# A Two-Helix Contact Surface on a HerA-Type Helicase Domain

## The starting design and how it sits

The target is a helicase HerA central domain-containing protein from Rhodospirillales, and the sequence used may be only one domain of it. HerA-family proteins are ATP-driven motors that act on DNA. Structures and outcomes in this account are all computed predictions; no assay of binding stands behind them.

The target sequence is: MCLGKSGSGKSTLARSWVTKEKRVLIFDPNGEDAWAKGAVVTEDRAELVELVSKPGRVRICWRGVMTGGEGAFEFANRCAWAGEDMFVVWDEVDRFTDPMKLPPVADNLVQAGRHRGLHIIACSRRPYRMNRTLTALATRMAIFRTTEPRDLRYFGDYVGEAASQLPTLRDYHALDWVEAGVSVKKSPFR

The binder is a minibinder of 65 residues, and its starting sequence is: FDQARFKRFLVKLQRYVRANMSVNGAEMDDGLLFGLQAFREYQNDLSDLEIIMKAVEMFREYKAQ

In the starting model, the binder lays its first two helices against a largely helical surface of the target. Helix 1 and the short loop before it cover the target's Val49, Glu50, Ser53 and Lys54. Here the binder's Phe1 rests on Ser53, Gln3 hydrogen-bonds to Glu50 and Ser53, Phe6 covers Val49, Glu50 and Ser53, and Lys7 and Leu10 lie along Glu50, with Leu10 also reaching Val49.

Helix 2 runs across the rest of the site. The binder's Asp29 and Asp30 form salt bridges with the target's Arg45 and Arg78 respectively. Leu32 covers Arg45 and Ala46, Leu33 sits among Phe75, Arg78 and Cys79, and Leu36 meets Val49. Further along, the side chain of Arg40 hydrogen-bonds to the backbone of Ala82. The surface therefore mixes small apolar patches with charged and polar groups.

## Helix 1 and the middle of helix 2

The first variant changes the binder's Ala19 to Gln, and predicted binding is reduced. Ala19 lies in helix 1 but has no steady contact with the target, and Gln19 makes none either. The interface contacts therefore do not explain the loss. The working design keeps Ala19.

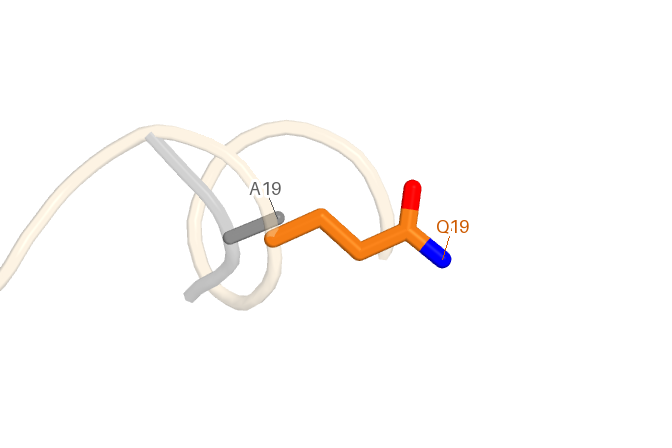
Close-up of Ala19 to Gln, with the old side chain in gray and the new one in orange; target residues are drawn in blue elsewhere, but none is close enough to appear here. Each close-up shows one of several predicted models, with close polar atoms joined by dashes; the description keeps to bonds found in a majority of the models.

In the next variant, Leu36 of helix 2 becomes Tyr. Predicted affinity falls sharply. Leu36 offers a compact, apolar side chain to the target's Val49, whereas the model with Tyr36 does not settle into a reliable arrangement, so no new contacts can be read from it. Tyrosine is bulkier and carries a polar hydroxyl, which may suit this apolar contact poorly. Leu36 stays.

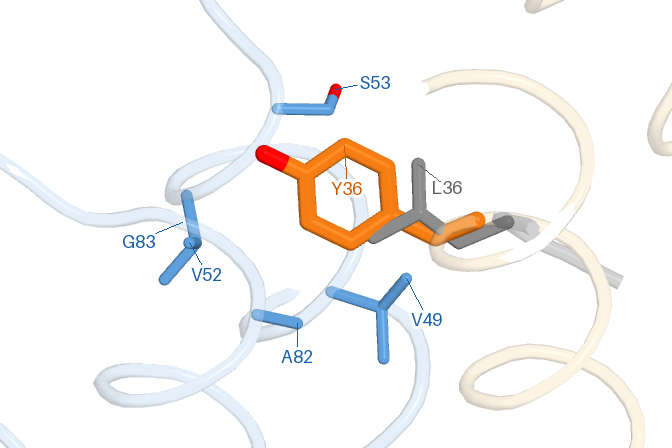
Close-up of Leu36 to Tyr, with the target's Val49, Val52, Ser53, Ala82 and Gly83 drawn.

Gln3, near the start of helix 1, is then changed to Arg, a change predicted to impair binding severely. Gln3 hydrogen-bonds to the target's Glu50, including its backbone, and to Ser53, while lying against Lys54. With Arg3 the predicted placement is too uncertain to show what replaces these contacts. Arginine could attract Glu50, but its positive charge would also sit near that of Lys54, which may offset any gain. The working design retains Gln3.

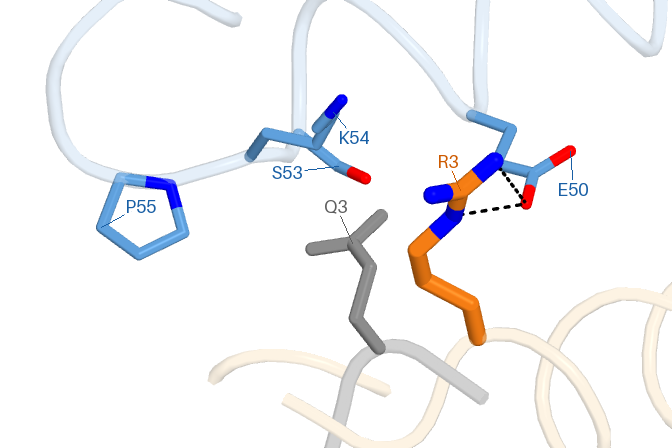
Close-up of Gln3 to Arg, with the target's Glu50, Ser53, Lys54 and Pro55 drawn.

One turn further along helix 1, Phe6 is replaced by Leu. Predicted binding is greatly reduced. The aromatic ring of Phe6 covers the target's Val49, Glu50 and Ser53 together; for Leu6, the prediction gives no dependable position. Leucine is also apolar, but it is smaller and lacks the ring, so it probably covers less of this patch. Phe6 remains in place.

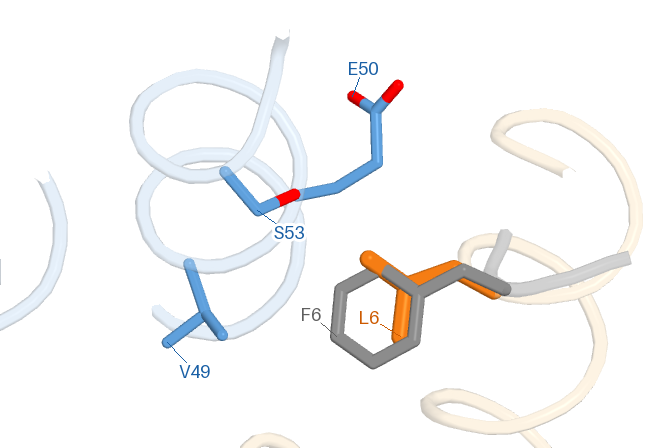
Close-up of Phe6 to Leu, with the target's Val49, Glu50 and Ser53 drawn.

## The first turn of helix 1 and the far end of helix 2

Position 3 is tested a second time, with Gln3 changed to Asn. Predicted affinity drops by a large margin. Asparagine keeps the amide group of glutamine on a shorter side chain, yet the model cannot place it with confidence against the target's Glu50, Ser53 and Lys54. The likely difficulty is reach: the right chemical group may be held too far back. Gln3 is kept.

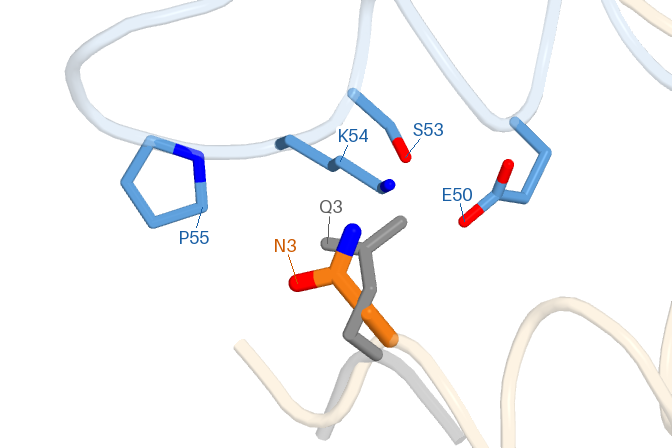
Close-up of Gln3 to Asn, with the target's Glu50, Ser53, Lys54 and Pro55 drawn.

At the other end of the contact surface, Arg40 of helix 2 becomes Gln, and predicted binding is reduced. The side chain of Arg40 hydrogen-bonds to the backbone of the target's Ala82, but Gln40 has no trustworthy position in the model. Glutamine can still form hydrogen bonds, though it is shorter and uncharged, so lost reach or lost charge could account for the result. Arg40 is retained.

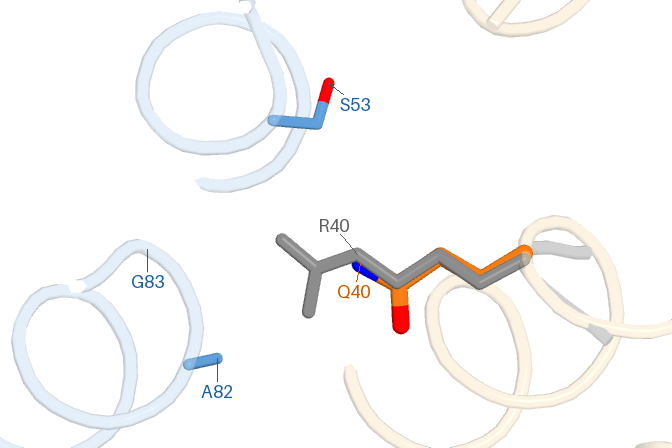
Close-up of Arg40 to Gln, with the target's Ser53, Ala82 and Gly83 drawn.

Phe6 is now changed to Tyr, which is predicted to impair binding strongly. The ring that covers the target's Val49, Glu50 and Ser53 is preserved and gains a hydroxyl, but the computed complex leaves its position unresolved. Since the aromatic ring is still there, the added size and polarity of the hydroxyl are the plausible problem. The working design goes on with Phe6.

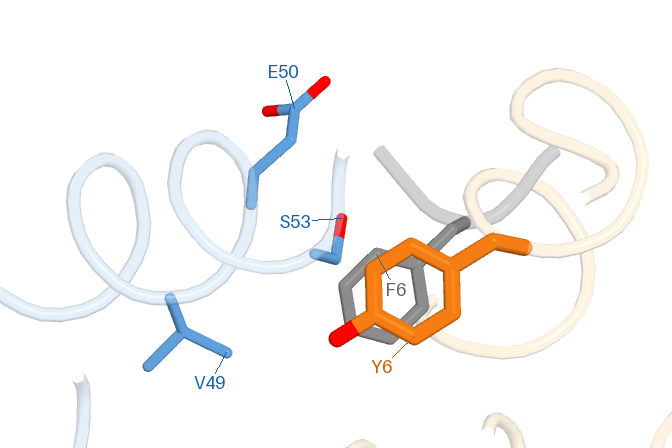
Close-up of Phe6 to Tyr, with the target's Val49, Glu50 and Ser53 drawn.

## The start of helix 2 and the apolar side of helix 1

The next variant takes Asp29, at the start of helix 2, to Glu. Predicted binding is much reduced. Asp29 forms a salt bridge with the target's Arg45 and also touches Phe75. Glutamate has the same negative charge, yet the model finds no secure placement for it. Charge alone therefore seems insufficient, and the longer side chain may fit less well between these two residues. Asp29 stays.

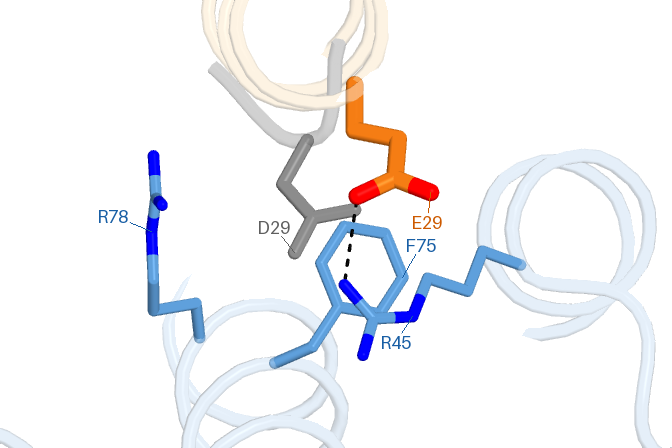
Close-up of Asp29 to Glu, with the target's Arg45, Phe75 and Arg78 drawn.

In the loop before helix 1, Phe1 is changed to Tyr, and predicted affinity falls steeply. Phe1 rests on the target's Ser53, while the position of Tyr1 cannot be assigned reliably. The two residues differ only by a hydroxyl, so its extra polarity and size may be unwelcome here, although a single contact with Ser53 is thin evidence for so large an effect. Phe1 is kept.

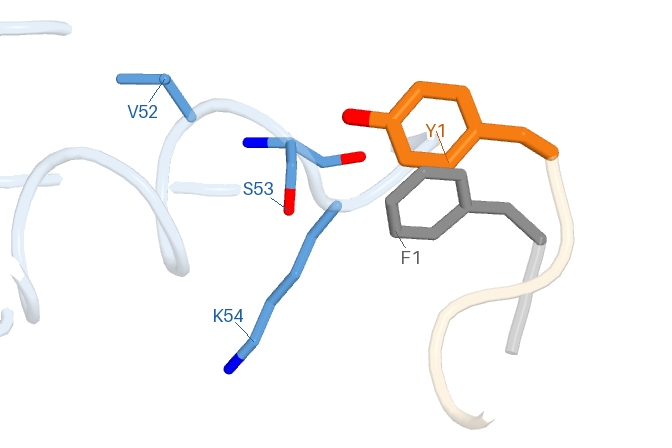
Close-up of Phe1 to Tyr, with the target's Val52, Ser53 and Lys54 drawn.

Leu10, further along helix 1, becomes Phe. This change is predicted to impair binding by a wide margin. Leu10 lies against the target's Val49 and Glu50, and no well-defined pose emerges for Phe10. Both side chains are apolar, so the greater bulk of the aromatic ring is the more likely source of trouble. Leu10 remains.

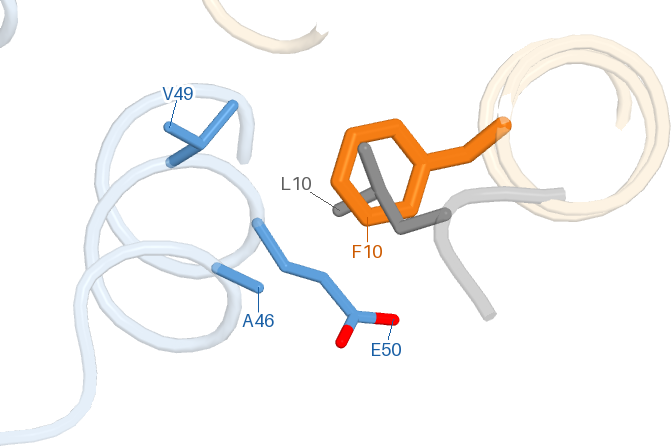
Close-up of Leu10 to Phe, with the target's Ala46, Val49 and Glu50 drawn.

## The amino-terminal loop and the first turns of both helices

Phe1 is next replaced by Met, and predicted binding is improved. The contact with the target's Ser53 does not grow: Phe1 rests on that residue, whereas Met1 only grazes it. The gain thus cannot come from a stronger contact at this position. A flexible, non-aromatic side chain may simply be easier to accommodate beside a small polar residue. Met1 is carried forward into the working design.

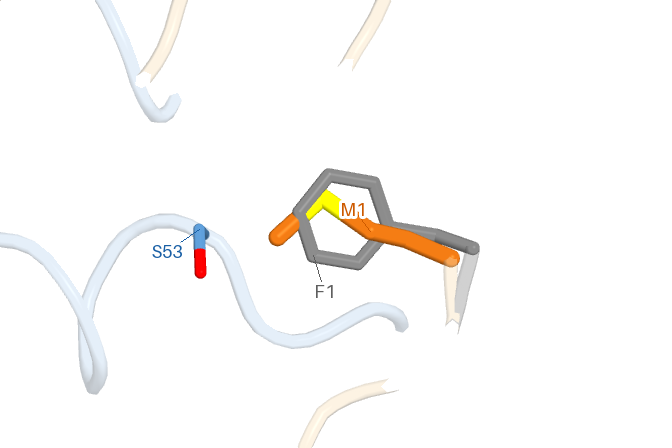
Close-up of Phe1 to Met, with the target's Ser53 drawn.

With Met1 in place, Gly31 of helix 2 is changed to Leu. Predicted affinity rises. Neither Gly31 nor Leu31 has a steady contact with the target, so the interface does not account for the benefit directly. Glycine is flexible and leucine is more at home in a helix, so a steadier helix 2 is one possible reason. The working design now carries both Met1 and Leu31.

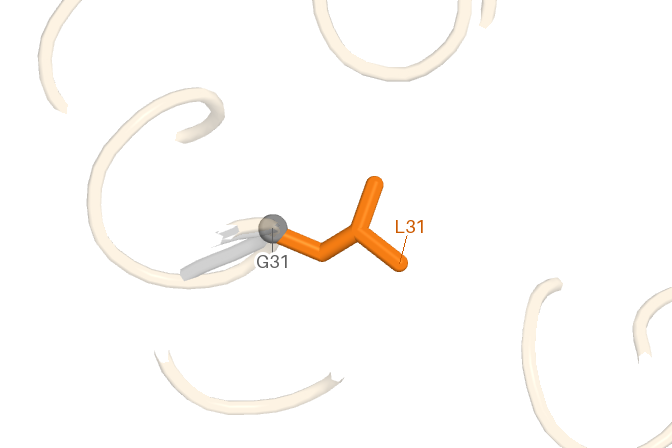
Close-up of Gly31 to Leu, with no target residue close enough to be drawn.

Position 3 is examined once more, with Gln3 changed to His; predicted binding is reduced. His3 still hydrogen-bonds to the target's Ser53 and lies against Lys54, but the hydrogen bonds that Gln3 makes to Glu50 are gone. Their loss is the clearest difference at this position and a reasonable explanation for the decline. Gln3 is retained.

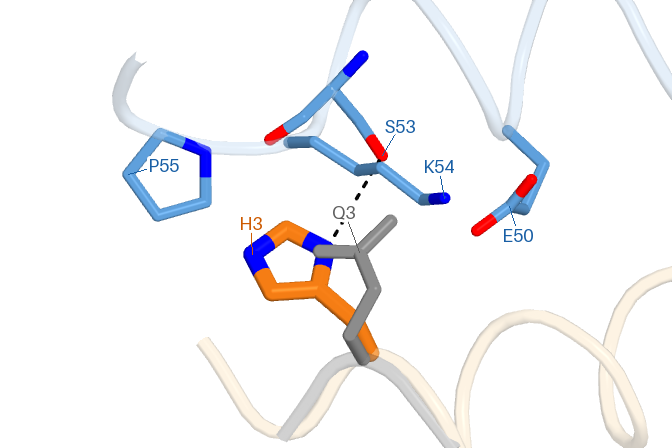
Close-up of Gln3 to His, with the target's Glu50, Ser53, Lys54 and Pro55 drawn.

## The end of helix 2 and the loop beyond it

Glu41, beside Arg40 in helix 2, becomes Gln, leaving predicted binding essentially unchanged. Neither side chain has a steady contact with the target, so removing the negative charge has little to disturb there. The model does gain a contact elsewhere, between the binder's Leu10 and the target's Val49, but with no clear benefit. The working design keeps Glu41.

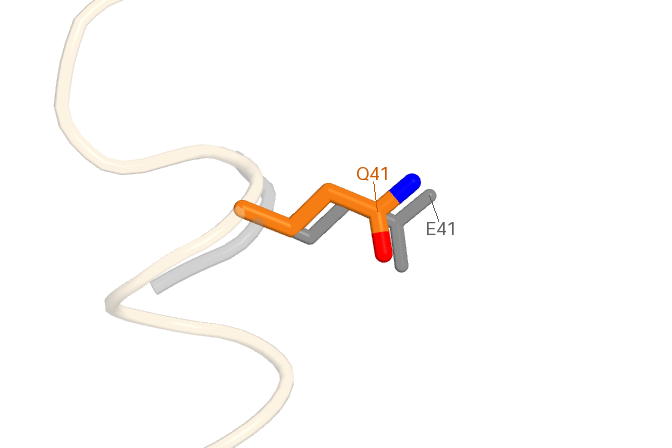
Close-up of Glu41 to Gln, with no target residue close enough to be drawn.

In the loop after helix 2, Asn44 is changed to Asp, and predicted affinity is about the same. Both residues stand clear of the target, which fits the lack of effect from the added negative charge. Asn44 is kept.

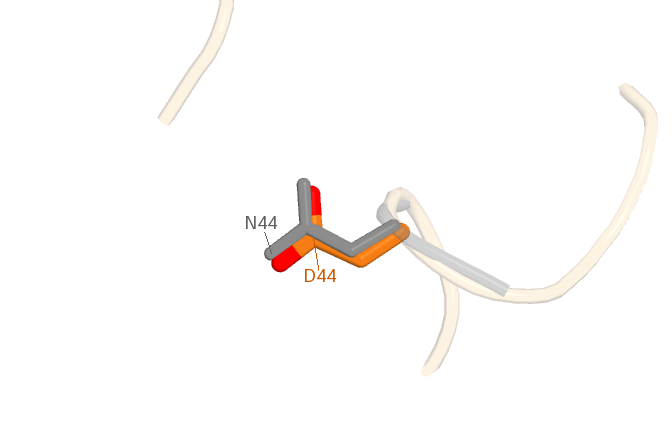
Close-up of Asn44 to Asp, with no target residue close enough to be drawn.

## The resulting design

The best design overall is the starting sequence with Met1 and Leu31, and its predicted binding is far better than that of the start. The final sequence is: MDQARFKRFLVKLQRYVRANMSVNGAEMDDLLLFGLQAFREYQNDLSDLEIIMKAVEMFREYKAQ

Its computed interface is confident and keeps the original framework. Met1 has no listed contact, Leu10 now meets only Glu50 of the target, and Leu36 touches Ser53 as well as Val49.

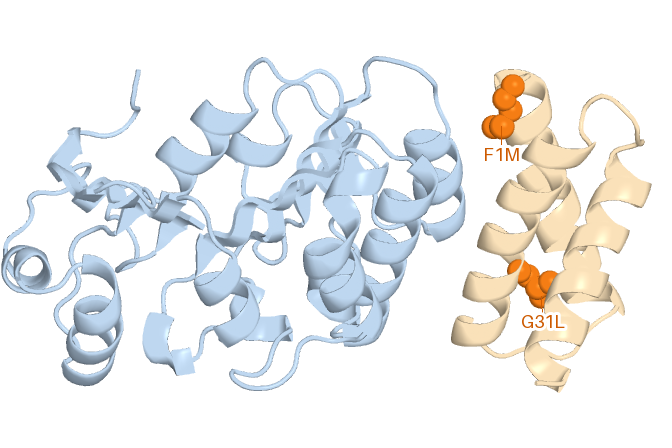
The whole final complex, with the target in pale blue, the binder in pale orange and the side chains that differ from the start shown as orange spheres.

## What this target asks of a binder

Around the target's Val49, Glu50 and Ser53, the predictions favor closely fitted side chains. Position 6 calls for phenylalanine: both a smaller apolar residue and a hydroxylated ring are predicted to be much worse. Positions 10 and 36 favor leucine over the one larger aromatic residue tried at each.

Position 3 needs a neutral side chain that can hydrogen-bond to both Glu50 and Ser53. Glutamine does so, while arginine, asparagine and histidine all lower predicted binding. Asp29 is preferred to glutamate opposite the target's Arg45, which suggests that length matters as well as charge. Arg40 is favored over glutamine near Ala82. The binder's Lys7, Asp30, Leu32 and Leu33 also contribute modelled contacts, but no change tests them.

Outside the main contacts, the predictions favor methionine over phenylalanine or tyrosine at position 1, and leucine over glycine at position 31, though Leu31 is tested only alongside Met1. Position 19 shows that a residue without target contacts can still matter, whereas the changes at 41 and 44 make little difference. The predictions thus advise against adding bulk or hydroxyls to the apolar contacts, and against assuming that a similar charge or functional group will substitute for a well-fitted side chain.